Engineering an antibody Fv against ExsC

The target is the transcriptional anti-antiactivator ExsC of Pseudomonas aeruginosa.

Target sequence: MDLTSKVNRLLAEFAGRIGLPSLSLDEEGMASLLFDEQVGVTLLLLAERERLLLEADVAGIDVLGEGIFRQLASFNRHWHRFDLHFGFDELTGKVQLYAQILAAQLTLECFEATLANLLDHAEFWQRLLPCDSDREAVAAVGMRV

Starting Fv, with heavy (HC) and light (LC) chains each numbered sequentially: VH: QVQLQESGPGLVKPSETLSLTCTVSGFSRFAYDSHWVRQAPGKGLEWLGVINALGNTYYNTPFTSRLTISVDTSKNQFSLKLSSVTAADTAVYYCARGNSFFIEHWGQGTLVTVSS VL: EIVLTQSPDFQSVTPKEKVTITCRASQSVIFPAHWYQQKPDQSPKLLIKHASELLSGIPSRFSGSGSGTDFTLTINSLEAEDAATYYCQQDYFIPYTFGQGTKLEIK

Predicted structure:
């Protein structure tokens, strides 16, 4: 079974467990999910690198103060503890958290555990950093000032 | 609702192995971290260690040579073994579960006395 | 190892008074501390996660704040059932550590 088929079979099994009608990679090797109407996660199959990348949206770059990047870099220093690291998506201007799963380690249990860890941290960082819903509501009120 | 219950002998002789099991009822959508925490009589909480959903273990430094935490997923249980116990290991032992950050669910605790 | 030092160790308090408990970490922690309540002969109970987020079912008289090295738990108007020992906890560095505890008693 090729890697794309293995991933799609795993994603179908996961979708059944969480009550989605279907979940599969598109022709670009990507799939997108939105958890609790708040945390967007993109799956990307890096076939040549034999791994699945999980990407969670955390904040927009335009709402971050200069000092916050020091905190993000400090977190990244310890990436090996959390199996997560921050990055910046230049196309969308978003700060994201990333996790990876090697194809050799890709099981439903590993995927679920990795995703749970990613979601826990993304939710925490969204609350610590300005989040879209709270910031947009406050910004709308503040713009009247 | 997630519920946790410790079980095992309440009395252990010095130099022997303390062995406890935590039985979990209730369901999670994904995965949990499973912890052991203890509290000597009249003292504060001491974190012993954790096993995560991937089976990786992290132990508090004084216990790295004596402590084993393991999981039996078929029985929805996780276990503690602490070898070479002394009177200093007399404590209430709690099993607990949480997410990547904090402990949310605690067992009732079980007193283990180390005595001749 | 990160040492969490709570203050005070013990306080006898009158109902309806405001109580403030502090927790100081020996090094800065990116993940804000959590607060647990332990009533006599009971298991610990998570009150506040991430320094300031109250768990569902926790009375609004409890609040928390802080970041880095300094964290505070406040009970705005103490009630008799709040007599307990309170612990802060950090989970950023391994080993995870608890503060030594703050015991509150009624008068």
């Amino acid at each position: 079974m090729d890697l794309t088929s293995k991933v799609n079979r795993l994603l179908a099994e996961f979708a059944g467990r969480i009550g989605l009608p279907s979940l599969s990679l598109d022709e670009e090797g990507m799939a997108s999910l939105l958890f609790d109407e708040q945390v967007g996660v993109t799956l990307l199959l890096l076939a040549e690198r034999e791994r699945l990348l999980l990407e969670a949206d955390v904040a927009g770059i335009d709402v971050l103060g200069e000092g916050i990047f020091r905190q993000l870099a400090s977190f990244n220093r310890h990436w090996h503890r959390f199996d997560l690291h921050f990055g910046f998506d230049e196309l969308t201007g978003k700060v994201q958290l990333y996790a990876q799963i090697l194809a050799a380690q890709l099981t439903l249990e590993c995927f679920e555990a990795t995703l749970a860890n990613l979601l826990d941290h993304a939710e925490f960082w969204q609350r610590l950093l300005p989040c879209d819903s709270d910031r947009e509501a406050v910004a709308a009120v503040g713009m009247r000032v | 609702q997630v519920q946790l219950q410790e079980s095992g002998p309440g009395l252990v002789k010095p130099s022997e192995t303390l062995s406890l099991t935590c039985t979990v009822s209730g369901f999670s959508r994904f995965a949990y971290d499973s912890h052991w925490v203890r509290q000597a009589p009249g003292k504060g909480l001491e974190w012993l260690g954790v096993i995560n959903a991937l089976g990786n273990t992290y132990y508090n430094t004084p216990f790295t040579s004596r402590l084993t935490i393991s999981v039996d997923t078929s029985k929805n249980q996780f276990s503690l073994k602490l070898s070479s116990v002394t009177a200093a290991d007399t404590a209430v032992y709690y099993c607990a579960r949480g997410n990547s950050f904090f402990i949310e669910h605690w067992g009732q605790g079980t007193l283990v006395t180390v005595s001749s | 190892e990160i040492v969490l030092t709570q203050s005070p160790d013990f306080q006898s308090v009158t109902p309806k008074e405001k109580v403030t408990i502090t927790c100081r970490a020996s090094q800065s922690v990116i993940f804000p501390a959590h607060w647990y309540q332990q009533k006599p002969d009971q298991s610990p109970k998570l009150l506040i996660k991430h320094a300031s987020e109250l768990l569902s079912g926790i009375p609004s008289r409890f609040s928390g704040s802080g970041s880095g090295t300094d964290f505070t738990l406040t009970i705005n108007s103490l009630e008799a059932e709040d007599a307990a020992t309170y612990y802060c906890q950090q989970d950023y560095f391994i080993p995870y550590t608890f503060g030594q505890g703050t015991k509150l008693e009624i008068k």

All structures and binding effects here are model predictions, and experiments might show something different.

1. With F to S at HC position 101 and F to H at LC position 31, predicted recognition of the target is far poorer. In the starting template, HC F101 lies against target D120, H121 and F124, and LC F31 against target F75, F82, H121 and F124. The variant cannot be placed reliably, suggesting that this aromatic patch needs at least one of these hydrophobic rings.

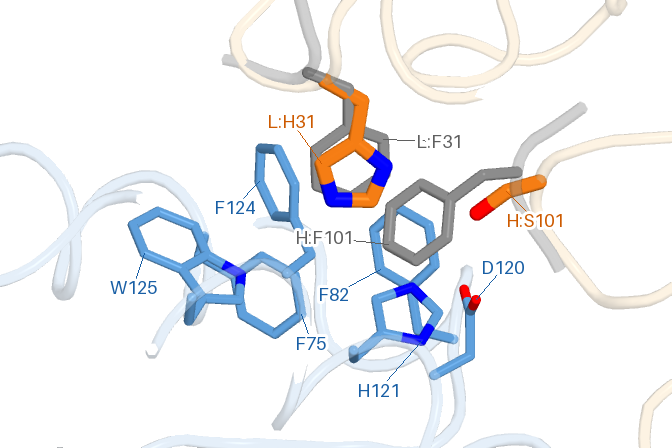
F to S at HC 101 and F to H at LC 31 near target F82, H121 and F124, with old side chains gray, new ones orange and target residues blue. In every panel, a dashed line is a polar contact in that particular model; the description keeps to bonds found in a majority of the models.

2. N to K at HC position 56 versus the template: in predicted binding, advantage to the variant. HC N56 has no lasting contact, whereas the longer, positive lysine reaches target D83 and forms a salt bridge, the likely source of the gain. This variant becomes the template.

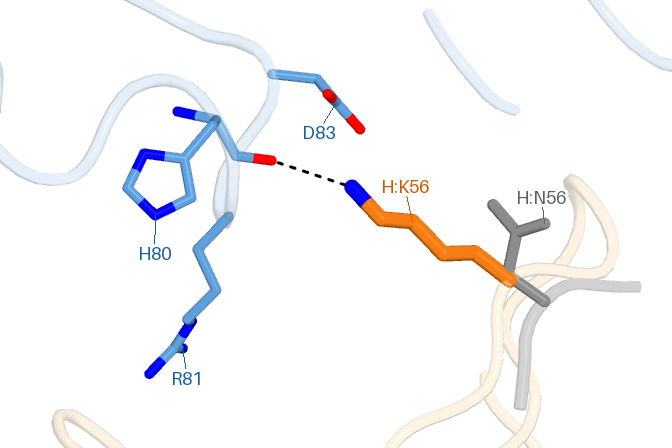
N to K at HC 56, with target H80, R81 and D83.

3. F to Y at HC position 102, with F to Y at LC position 31, is expected to leave binding about as is. Neither ring at HC 102 engages ExsC steadily. LC Y31 preserves the packing against target F75, F82 and F124 and adds hydrogen bonds to target H121 and W125, which may only repay the cost of burying a hydroxyl. The template stays.

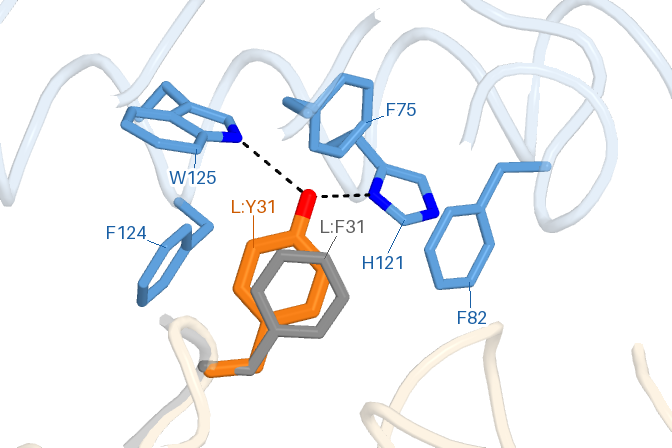
F to Y at LC 31, with target F75, H121 and W125.

4. After F to H at HC position 30 and I to E at LC position 94, modelled binding moves sharply downward. HC F30 rests on target E112, L115 and A116, a hold that histidine loses. LC I94 leans on target R81, which glutamate only grazes despite its complementary charge. Lost nonpolar packing at either site could be responsible, and both replacements are dropped.

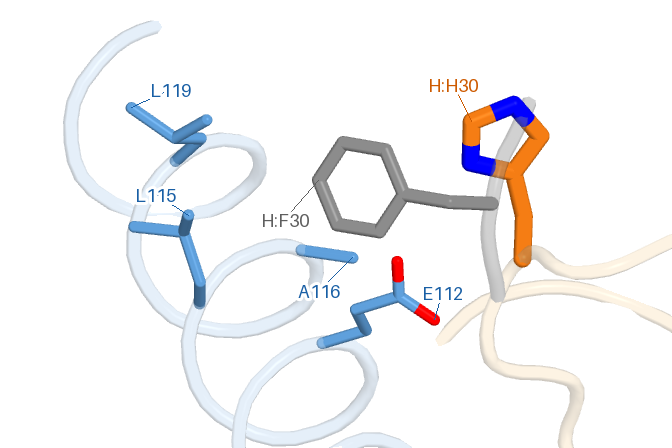
F to H at HC 30, with target E112, L115 and A116.

5. The variant with L to R at HC position 54 and F to Y at HC position 102 may well bind more tightly than the template, the model predicts. HC L54 touches target C110 and A113. Arginine keeps the A113 contact, forms a salt bridge with target D83 and hydrogen-bonds to target N117. Since HC Y102 has no steady contact, arginine is the likelier contributor, though it is not tested alone. Both replacements enter the template.

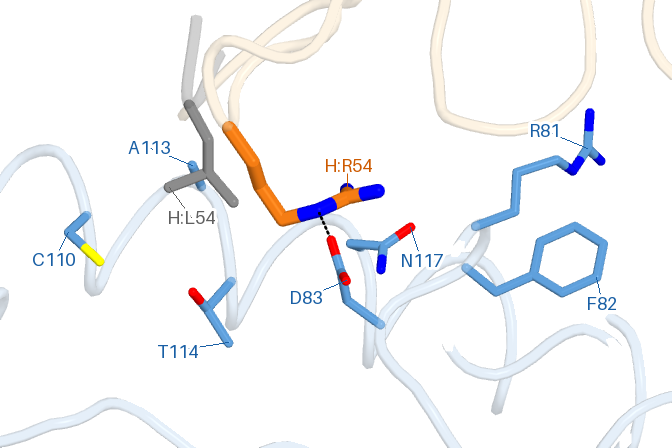
L to R at HC 54, with target D83, A113 and N117.

6. With N to R at HC position 99 and E to W at LC position 53, predicted recognition is essentially intact. HC 99 goes from packing against target D120 to pairing with its charge, while LC 53 stays against target R127 but loses its salt bridge. The gain and loss may cancel, and the template is unchanged.

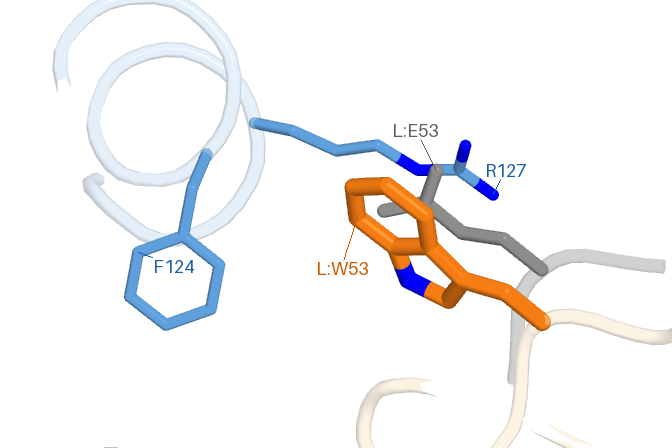
E to W at LC 53, with target F124 and R127.

7. F to I at HC position 30 versus the template: a large predicted advantage to the template, which is retained. The ring contacts target E112 and L115, but the shorter, branched isoleucine finds no stable partner here. Neighbouring HC R29 also leaves its salt bridge with target D120 and approaches target R17, where like charges probably repel.

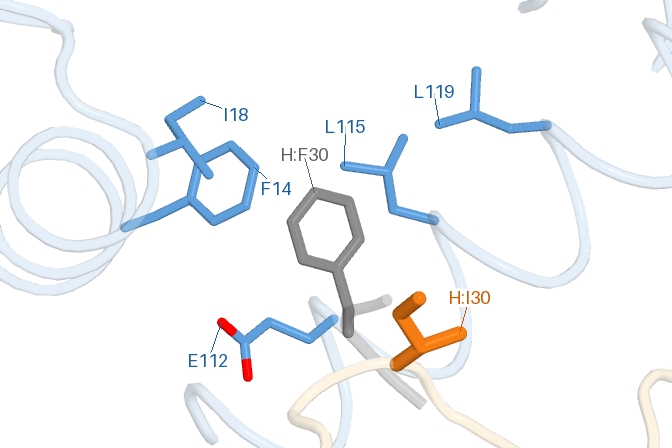
F to I at HC 30, with target F14, E112 and L115.

8. F to Y at LC position 31, with E to D at LC position 53, is expected to weaken binding greatly. Tyrosine again hydrogen-bonds to target H121 and W125. The shorter aspartate keeps the salt bridge to target R127 but not the packing, and HC R54 loses packing against target D83 and N117. Trial 3 tolerates this tyrosine, so suspicion falls on aspartate, although the backgrounds differ. Neither is kept.

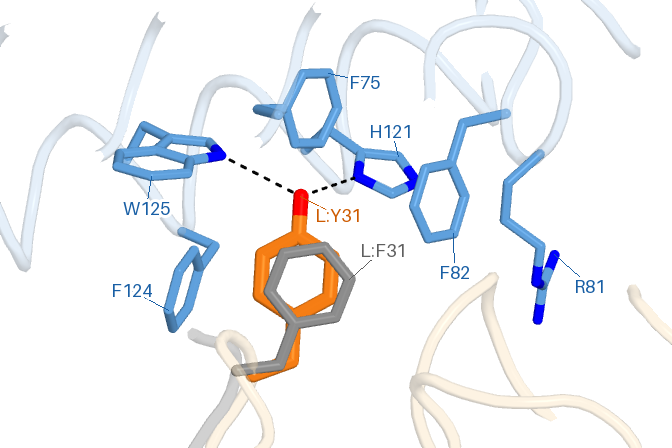
F to Y at LC 31, with target F82, H121 and W125.

9. After R to N at HC position 54 and H to I at LC position 50, computed binding falls steeply. Short, neutral asparagine gives up arginine's bonds to target D83 and N117 and merely brushes target C110, A113 and T114. Isoleucine, like histidine, meets target F124, so the HC replacement seems the more probable cause. The template stands.

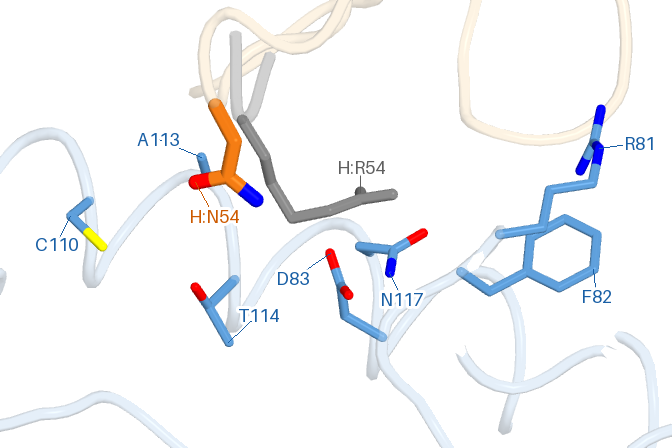
R to N at HC 54, with target D83, A113 and N117.

10. The variant with P to F at LC position 32 and H to M at LC position 50 may well bind far less tightly than the template, according to the model. Both original residues contact target F124. Methionine still does, but phenylalanine lies against target F75, F82 and W125, and the Fv shifts, losing HC contacts with target E112 and A113. The ring may be too bulky for the original arrangement. The variant is set aside.

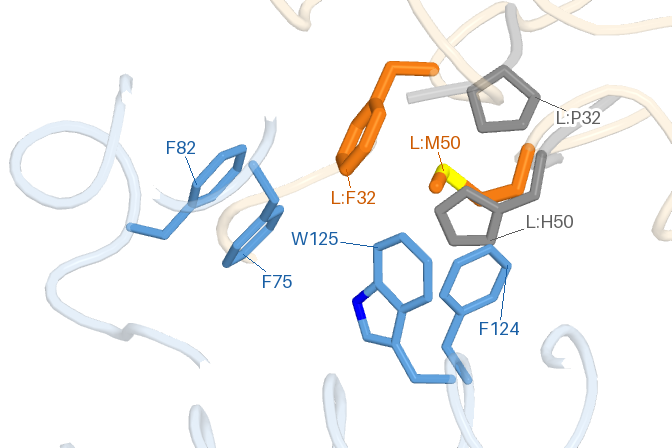
P to F at LC 32 and H to M at LC 50 near target F75, F82, F124 and W125, with the old binder overlaid on the new pose.

11. With F to I at HC position 30 and Y to F at LC position 96, predicted recognition is slightly better. HC I30 now settles on target E112 and A116, where phenylalanine meets E112 and L115. Either ring at LC 96 only skims target R81. The sole difference from trial 7 is LC F96, which apparently makes the isoleucine acceptable, though its contacts do not explain how. Both replacements join the template.

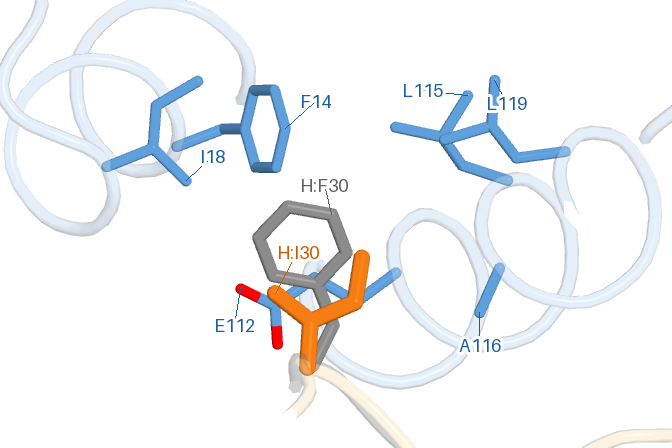
F to I at HC 30, with target E112, L115 and A116.

12. R to L at HC position 54 and I to G at LC position 94 versus the template: a large computed advantage to the template, which remains. Leucine returns to target C110 and A113 but cannot bond to target D83 or N117. Glycine trades side-chain packing on target R81 for a backbone hydrogen bond, and the Fv repositions. Either loss may contribute.

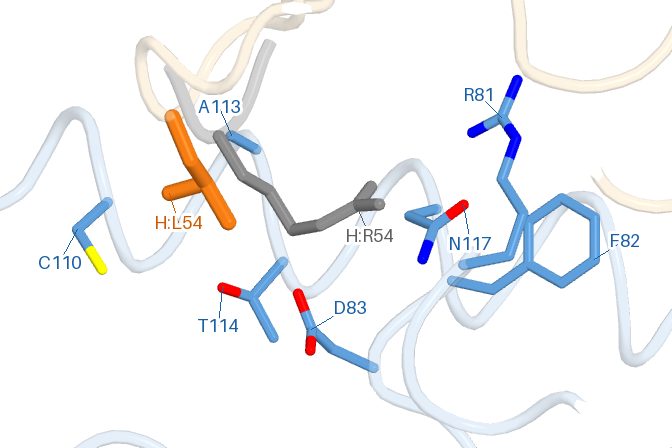
R to L at HC 54, with target D83, C110 and A113.

13. I to F at HC position 30, with R to I at HC position 54, is expected to weaken binding. Phenylalanine keeps target E112 and A116 and adds L115, while HC I54 retains only target A113. As in trials 9 and 12, the decline accompanies loss of arginine's links to target D83 and N117, which suggests they matter. The template is kept.

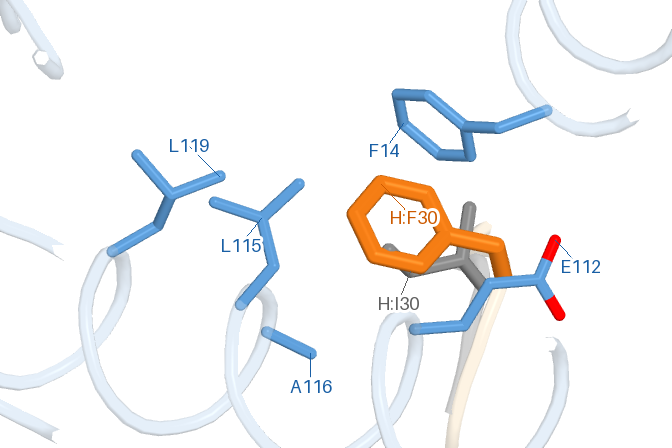
I to F at HC 30, with target E112, L115 and A116.

14. After K to S at HC position 56 and I to D at LC position 94, modelled binding moves neither clearly up nor down. Serine loses lysine's salt bridge to target D83 and hydrogen bond to the target H80 backbone. Aspartate scarcely reaches target R81, isoleucine's packing partner. Perhaps lysine matters less once HC R54 also serves D83, or new LC F31 contacts with target H121 and W125 compensate. The template does not change.

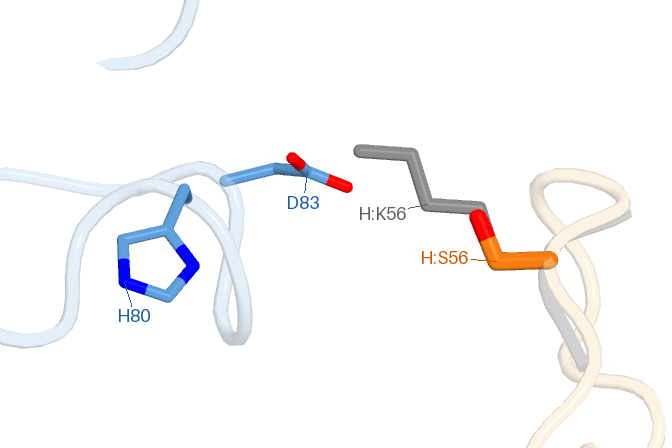
K to S at HC 56, with target H80 and D83.

15. The variant with F to V at HC position 101 and H to V at LC position 50 is predicted to bind less tightly than the template. Both valines still touch target F124, and HC V101 keeps target D120, but it loses the ring's contact with target H121. Smaller side chains probably cover this patch less fully. Neither replacement is adopted.

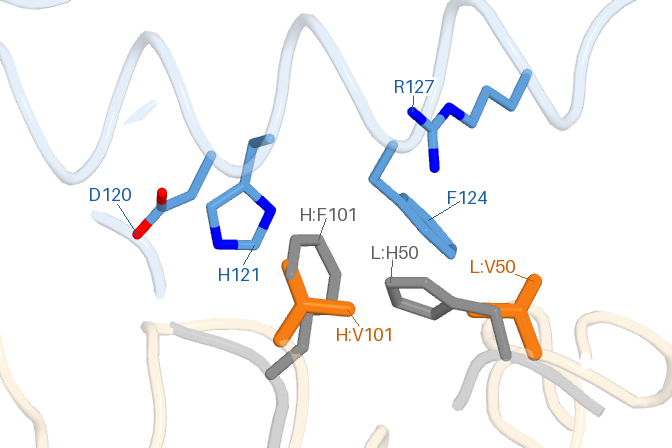
F to V at HC 101 and H to V at LC 50, with target D120, H121 and F124.

The best design is the template from trial 11, predicted to bind far better than the starting Fv. It carries HC I30, R54, K56 and Y102, and LC F96.

Final sequence: VH: QVQLQESGPGLVKPSETLSLTCTVSGFSRIAYDSHWVRQAPGKGLEWLGVINARGKTYYNTPFTSRLTISVDTSKNQFSLKLSSVTAADTAVYYCARGNSFYIEHWGQGTLVTVSS VL: EIVLTQSPDFQSVTPKEKVTITCRASQSVIFPAHWYQQKPDQSPKLLIKHASELLSGIPSRFSGSGSGTDFTLTINSLEAEDAATYYCQQDYFIPFTFGQGTKLEIK

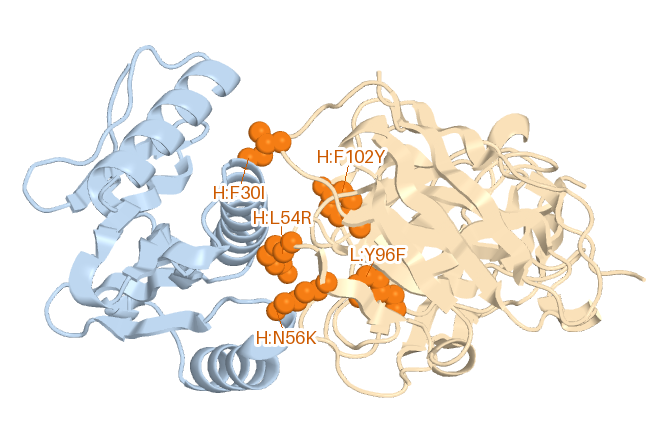
The final complex, with ExsC pale blue, the Fv pale orange and side chains that differ from the start as orange spheres.

Against ExsC, the predictions favor hydrophobic rings at HC 101 and LC 31, covering the patch formed by target F75, F82, H121 and F124. They also favor long, positive side chains near target D83, especially HC R54, which reaches target N117 too. HC K56 helps, but may be dispensable beside that arginine. In support, LC P32 and H50 meet target F124, LC E53 pairs with target R127, and HC S100 hydrogen-bonds to target N117 and D120. HC 30 suits a hydrophobic residue against target E112: phenylalanine, or isoleucine when accompanied by LC F96.

The predictions disfavor small or polar substitutes for the central rings, neutral residues at HC 54, and possibly bulk at LC 32 or a shorter acid at LC 53, although these lessons rest on paired replacements. Acidic residues at LC 94 form no modelled salt bridge with target R81, so nearby opposite charge alone is a weak reason for a replacement.